# Fitting a minibinder to the helical face of a DUF2383 protein

The chemical problem at this site is to cover a strip of aromatic and aliphatic side chains while satisfying the charged and polar groups around it. Burying the strip pays, but a polar group cut off from water needs a new partner. The target is a DUF2383 domain-containing protein from Tamlana, and the binder is a 63-residue minibinder. All structures and outcomes here are computed, and none comes from an assay.

Target sequence: MKNSPEITAHLNKLLTLNFNTERAFINTAEAIESDSVAKFLRLISHDRSQFIKALDSAIRDQGSVPEYPEVTVPLTIGYGLNEILKNIKASNNEEFIFTEIGKIQMMDIERYQAVINKFDFSEKLESTLKKQKENLVMTLYAINVYKDSCSRNKIAV

Starting binder: MTQKEFMKKLRSRGGYDIEPSYKELSKFLKERRDDGDDDLSDDDILEILIAFKEVMRELQDRQ

This is the structural model for those sequences.
């Protein structure tokens, strides 16, 4: 039937994913010069902290203990985070930063969709996961709107 | 249309259709810049996006 070790393992993977992405967004916000970009990054990192809380509760509802990463930067996010921070120091390139966080956002959406598709969750848990994925999609659209608006307004000198 | 008017209209629709709402946002931003009424900086665009995302989160929570 439906359970519970395999479902819990996937919920813990989503928890880890959000934990690492939250850290990536916070570290980027702390390094970037633009107050507006930092504010945007803190907003979307806060979404991740809320997702973690809901996943923690869901794992406990399964009778399990949530597994938090000991390392705050994941291998994949750490690789992208280091590159983001390097480019901030070199040029403070907002287009690169928004491209990179957009890639992270897309990867996370794909992971959510894969998990949602894999199991028949309870109605409550399925709704939670779908709402979290929908929030990720909204943020990706916001990223893309910003990039498009900035590109349309730039003229090469 | 002002940002306040745009956000009020969005809230009143009860709209939760993600893609159409972001298309309206894109149109709003383009019209603001094309009209030249505001000198809309990249920072101004980000503040509008932050406000818009907050409204969309409110609408999602109503579902």

The binder's helix 2 lays I18, E19, Y22 and L25 along target M138, Y141 and V145. Its helix 3 sets L46, L49 and I50 against the hydrophobic strip, with salt bridges to target K39 and D47 alongside. Each round makes its swaps in the current lead, initially this design.

## The hydrophobic strip and its flanks

Round 1. Binding with E19M and L46W is predicted to worsen sharply. Binder M19 still lies against target Y141, and W46 keeps the leucine's partners while adding target F40. Elsewhere, binder Y22 loses its hold on target M138, and binder Y16 its hydrogen bond to target E134. The bulky indole may disturb how the helices sit, but the lost glutamate could also matter.

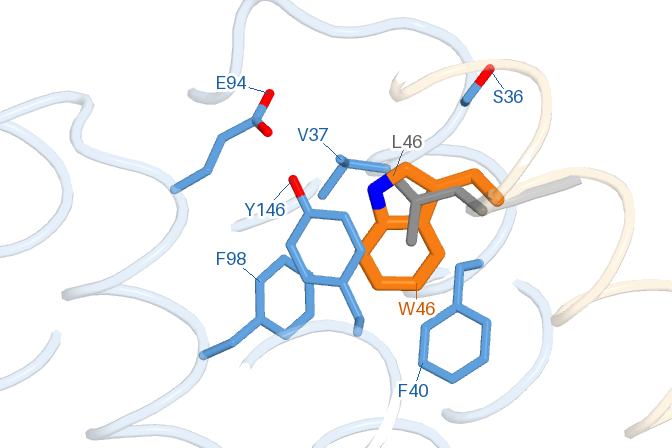
L46W beside target V37, F40, F98 and Y146, with the old side chain gray, the new one orange and target residues blue. Each close-up shows one of several predicted models, with close polar atoms joined by dashes; the discussion ignores those that don't recur across predictions.

Round 2. With E19M, Y22I and E54W in place, predicted binding falls steeply. The complex cannot be modelled reliably, so we can reason only from the old contacts. Binder Y22 covers target M138, Y141 and A142 and hydrogen-bonds to the M138 backbone. Isoleucine has less reach, though that is only one candidate explanation.

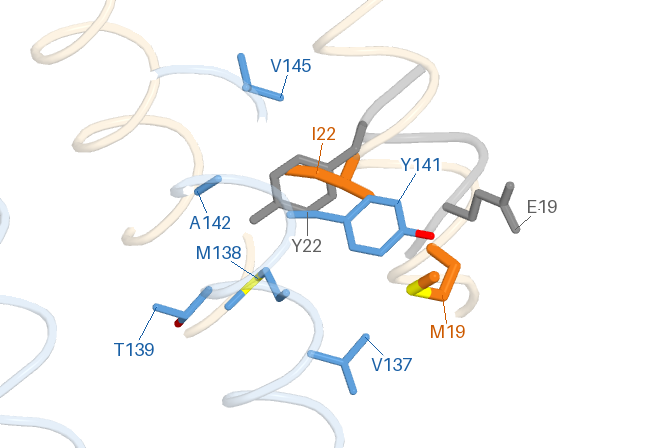
Y22I and E19M with target M138, Y141, A142 and V145.

Round 3. Carrying E54K and M56V, the binder plausibly binds much worse in the model. Its K54 now rests on target L43, but V56 gives up the methionine's contact with target M138, and binder Y16 and E19 lose their partners. A short, branched valine probably cannot span the gap that methionine crosses.

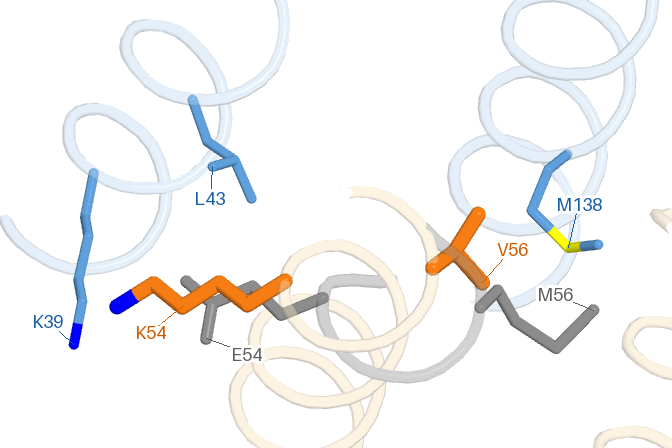
E54K and M56V with target K39, L43 and M138.

## The ends of helix 3

Round 4. Under Y22M, D42N and Q60L, the interaction is expected to be essentially unaffected. Binder N42 adds hydrogen bonds to target S149 and N153. Binder M22 still covers target M138 and Y141 but loses the backbone hydrogen bond, and L60 lets go of target K131. Gains and losses may cancel, and the swaps are not carried forward.

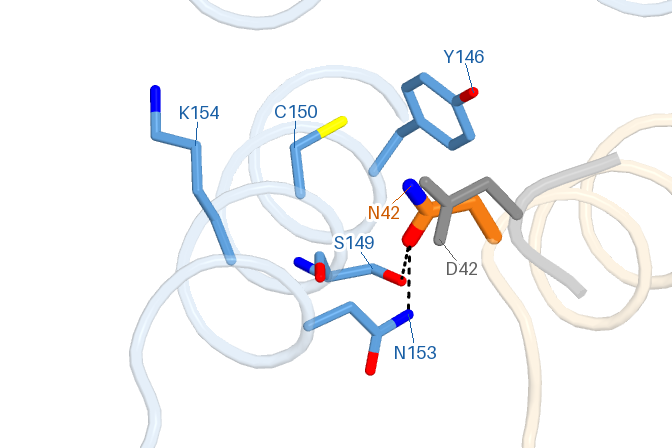
D42N with target Y146, S149, C150 and N153.

Round 5. Modelled binding with I45L and Q63M worsens. Binder L45 meets target Y146 and S149 just as isoleucine does, and binder residue 63 only grazes target K131 either way. The contacts do not explain the loss.

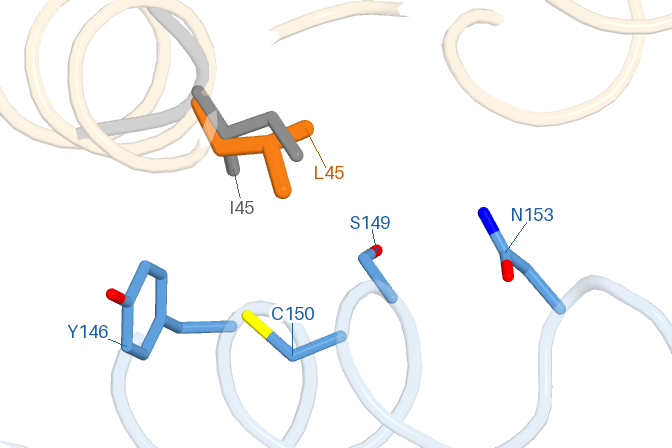
I45L with target Y146, S149, C150 and N153.

Round 6. With R33S and Q60D in place, computed binding drops a long way. Binder D60 trades a hydrogen bond to the target K131 backbone for a salt bridge to that lysine, and S33 loses a faint contact with target S149. Meanwhile binder I18 and E19 come off target Y141. An ion pair at the rim competes with water and may repay little.

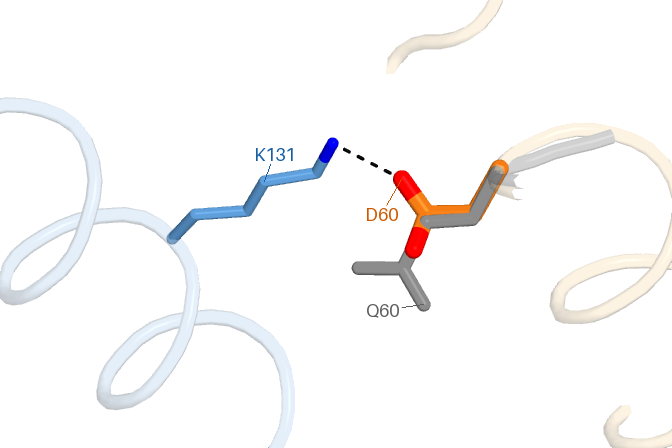
Q60D with target K131, the old binder laid onto the new pose.

Round 7. Given E19A and D43N, the binder is predicted to hold the target far less well. Its A19 no longer reaches target Y141, its N43 only skims target S34 and S36, and its L46 loses target F98. Both helices shed packing, so either swap could be responsible.

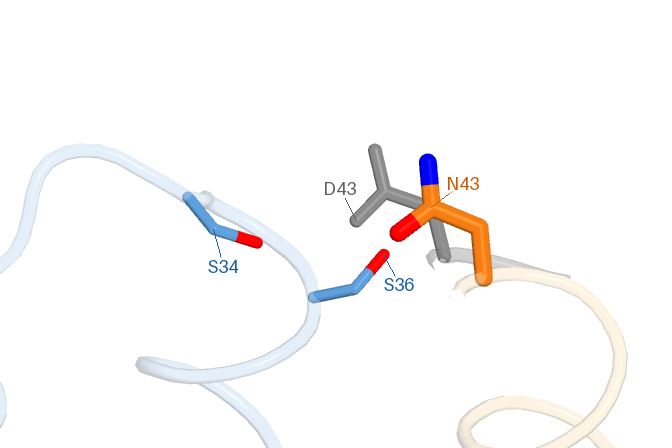
D43N with target S34 and S36.

Round 8. Under R33K, D42S and L46V, the predicted interaction is about unchanged. Binder V46 keeps the leucine's neighbours and adds target F40. Binder S42 leaves target C150 and hydrogen-bonds to target E94, while K33 finds the target S149 backbone. A smaller hydrophobe at 46 seems tolerable in this company, but the starting design remains the current lead.

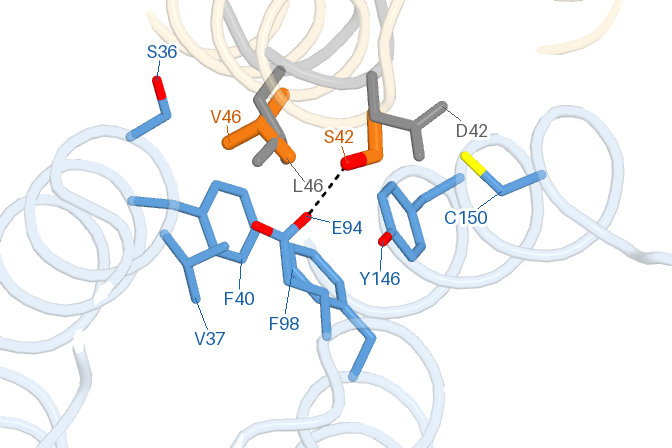
L46V and D42S with target V37, F40, E94, F98 and Y146.

Round 9. Binding with R33T, D42F and D43S is computed to worsen greatly, and no dependable binding geometry emerges. In the current lead, binder D42 touches target Y146 and C150, and D43 touches target S36. Aspartates near the start of a helix often stabilize it, so replacing both may cost structure as well as contact.

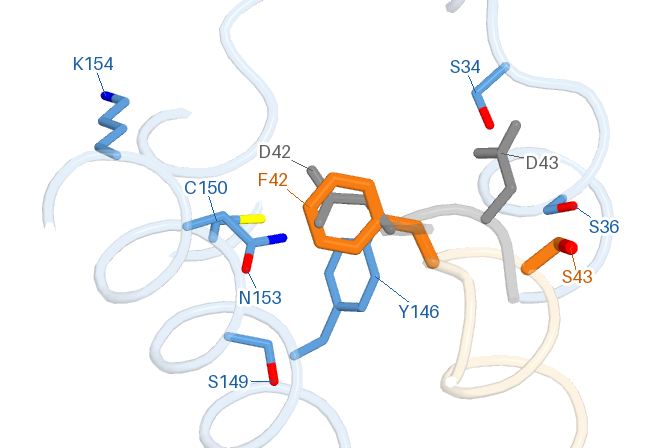
D42F and D43S with target S34, S36, Y146 and C150.

Round 10. With I18L, L46P and E54Y in place, predicted binding plunges, and the binder's placement is again uncertain. Proline is the natural suspect, since it lacks the backbone NH a helix needs, just where binder L46 meets target V37, F98 and Y146. Its effect cannot be separated from the other swaps, however.

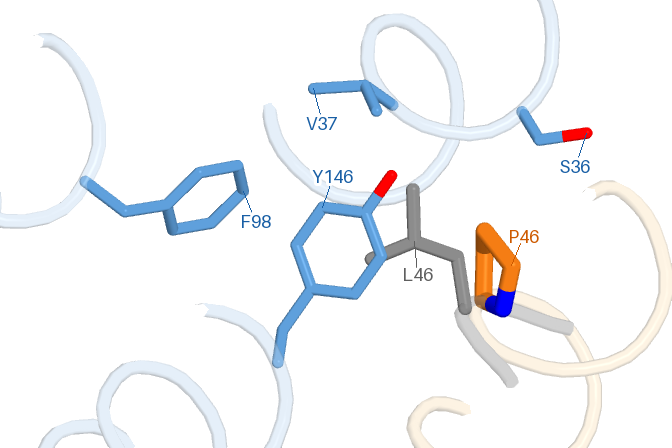
L46P with target S36, V37, F98 and Y146.

## Helix 2 and the surface around target Y141

Round 11. With L25T and E47Q, the modelled binder plausibly binds far more weakly. Its T25 loses target V145, and its Q47 exchanges the salt bridge to target K39 for a hydrogen bond to target S36. Binder Y22 also slips off target M138. Threonine may be too small and polar to support helix 2, and the missing charge may add to the cost.

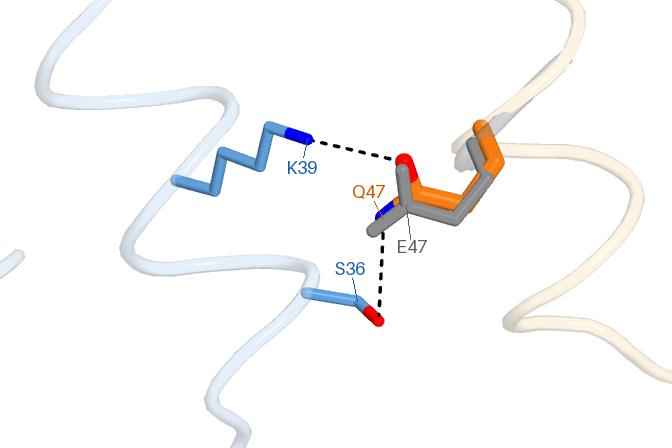
E47Q with target S36 and K39.

Round 12. Under Y16N, I18Q and E19V, the interaction is expected to be strongly disfavoured. None of the new side chains stays in touch with the target, whereas the old ones together engage its E134, M138 and Y141. Even binder I45 on helix 3 loses target Y146. A polar glutamine is probably a poor substitute for isoleucine against methionine and an aromatic ring.

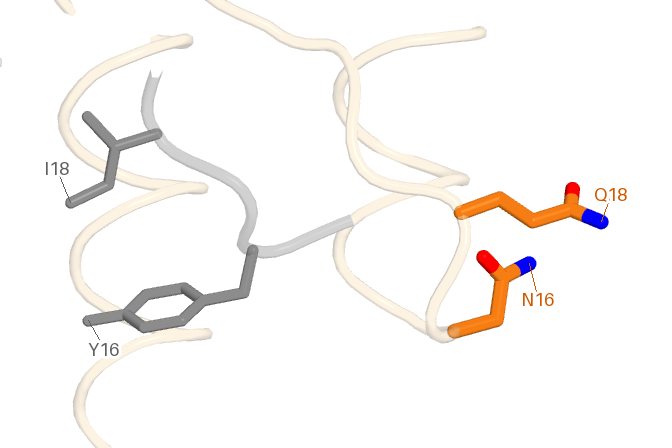
I18Q and Y16N, with the old binder laid onto the new pose.

Round 13. Predicted binding with I18Y and R33T worsens severely. The binder shifts, and neither new side chain settles on the target. Binder Y16 and Y22 lose their hydrogen bonds, although D42 gains bonds to target S149 and N153. With the previous round, this suggests that position 18 suits a compact hydrophobe, though it is never changed alone.

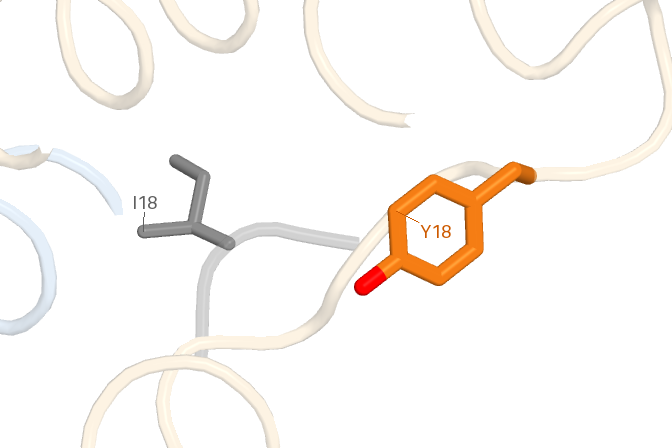
I18Y, with the old binder superimposed on the new pose.

## Around target D47 and M138

Round 14. With L46M and K53Y in place, predicted binding rises, and this becomes the current lead. Binder Y53 keeps the lysine's packing against target L43, I44 and T139 and adds M138. The salt bridge goes, but the tyrosine hydrogen-bonds to target D47, N135 and T139. A ring tipped with a hydroxyl seems well matched to this greasy patch with a polar edge.

Binder M46 adds target F40, as tryptophan and valine do without any overall gain, and binder D43 now hydrogen-bonds to target S34 and S36. The swaps arrive together, so neither earns sole credit. Binder Y16 loses its bond to target E134 here too, which argues against blaming that loss for earlier declines.

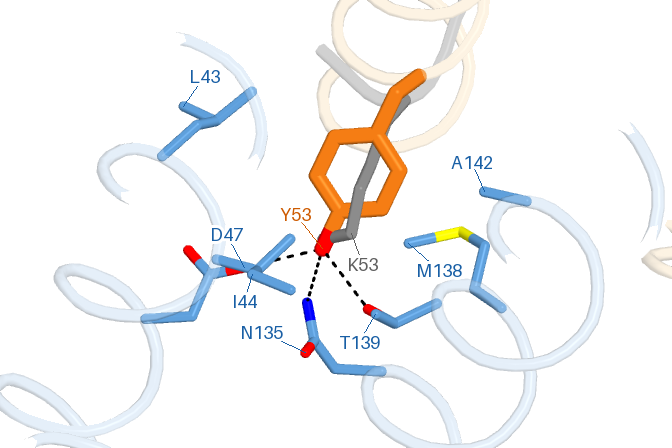
K53Y with target L43, I44, D47, N135, M138 and T139.

Round 15. With Y22M and Q60L added, the binder is predicted to bind about as well, and the current lead stands. Binder M22 retreats from target M138 and A142 but keeps Y141, which binder L25 and S26 now also engage. Binder L60 replaces hydrogen bonds with packing against target E134 and N135. As in round 4, these swaps appear to be tolerated.

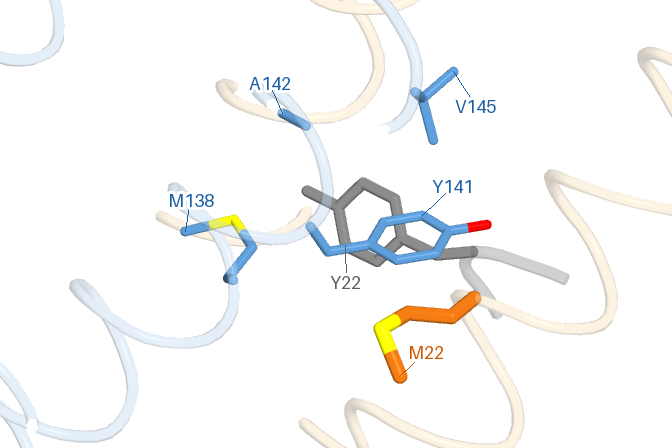
Y22M with target M138, Y141, A142 and V145.

## Along helix 3 and the rim near target S149

Round 16. Under L40S and I45K, the computed interaction is disfavoured. Binder S40 gives up a glancing contact with target N153. Binder K45 hydrogen-bonds to target S149 but forfeits the isoleucine's packing there and on target Y146. An exposed polar bond probably does not make up for lost nonpolar cover.

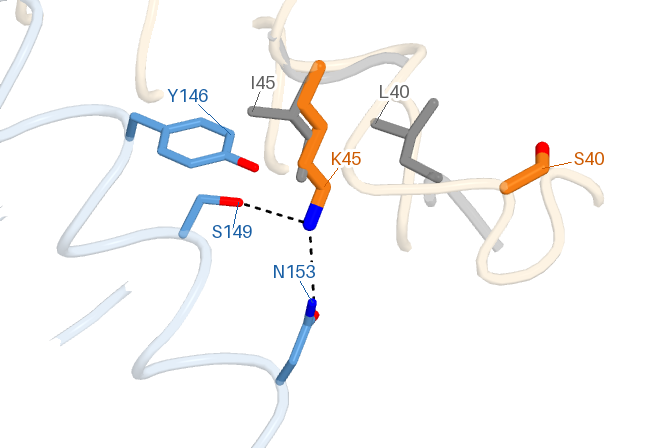
I45K and L40S with target Y146, S149 and N153.

Round 17. Binding with M46L, L49I and Q60L is predicted to hold, so the current lead is kept. Binder L46 reaches the same residues as methionine, including target F40. Binder I49 covers target A142, V145 and Y146, where the current lead's leucine covers only A142, and L60 again trades hydrogen bonds for packing. That leucine can return at 46 hints that Y53 matters more in round 14, though the other swaps could mask a cost.

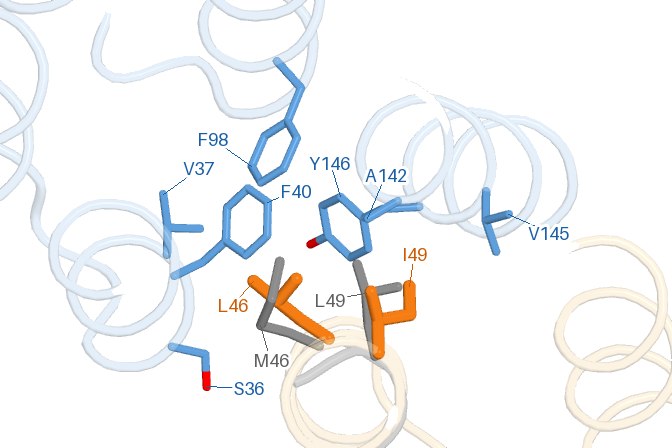
M46L and L49I with target V37, F40, F98, A142, V145 and Y146.

Round 18. With R33N and R57H in place, modelled binding stays level, and neither swap is retained. Binder H57 replaces the salt bridge to target D47 with hydrogen bonds to D47 and N135, and still leans on target M138. Binder N33 sheds only marginal contacts. Hydrogen bonding apparently can stand in for the ion pair here.

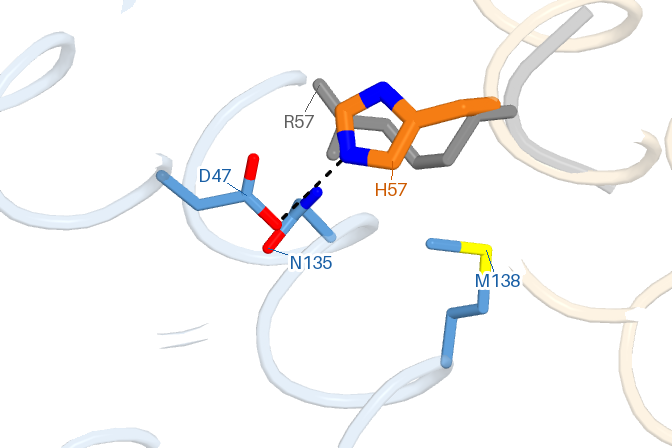
R57H with target D47, N135 and M138.

Round 19. Carrying S26Y, D42Q and L49I, the binder plausibly binds better in the model and becomes the current lead. Where serine merely brushes target V145, binder Y26 lies against V145 and D148 and hydrogen-bonds to target D148 and the N144 backbone. Binder Q42 removes a negative charge near target E94, bonds to target S149, and rests against target N153 instead of bonding to it. Binder I49 again spreads over target A142, V145 and Y146. Since L49I brings no net gain in round 17, the added ring and the relieved repulsion are likelier contributors, though neither is isolated.

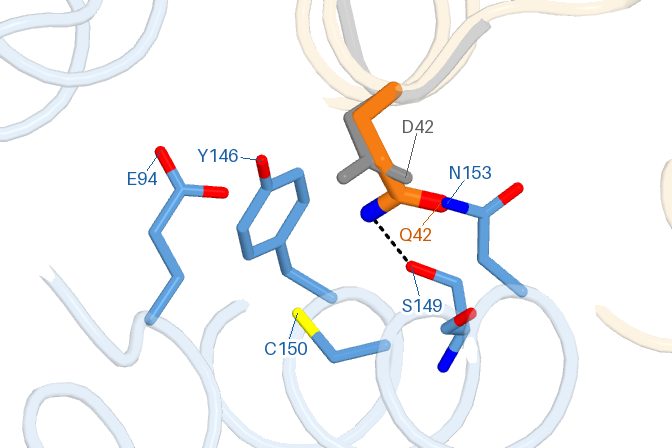
D42Q with target E94, Y146, S149 and N153.

## The interface as a whole

The best design comes from round 19. It carries S26Y, D42Q, L46M, L49I and K53Y, has a confidently modelled interface, and is predicted to bind far better than the start.

Final binder: MTQKEFMKKLRSRGGYDIEPSYKELYKFLKERRDDGDDDLSQDDIMEIIIAFYEVMRELQDRQ

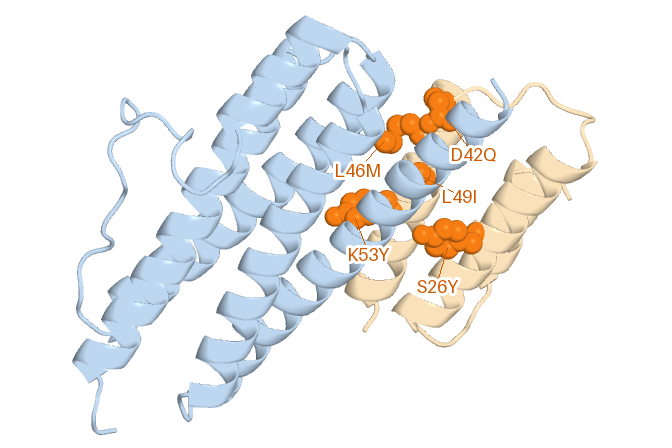
The final complex, with the target pale blue, the binder pale orange and side chains that differ from the start as orange spheres.

The predictions favour a binder with a core of medium-sized hydrophobes. On helix 3, that means methionine or leucine at 46 against target V37, F40, F98 and Y146, supported by binder I45, I49, I50 and M56. On helix 2, binder I18, Y22 and L25 cover target M138, Y141 and V145, with methionine tolerated at 22.

Where nonpolar surface meets polar groups, the predictions favour tyrosine, at binder 53 beside target D47 and T139 and at binder 26 beside target D148. The rim appears to suit a neutral polar residue at binder 42 and a hydrogen-bond donor at 57. Binder E19, D43 and E47 are worth keeping, since every variant replacing one fares much worse, albeit alongside other swaps.

With the same caveat, the predictions argue against tryptophan or proline at binder 46, replacing the isoleucines at 18 and 45, and shortening the side chains at 25 and 56. New polar contacts look most useful when the packing of both helices survives.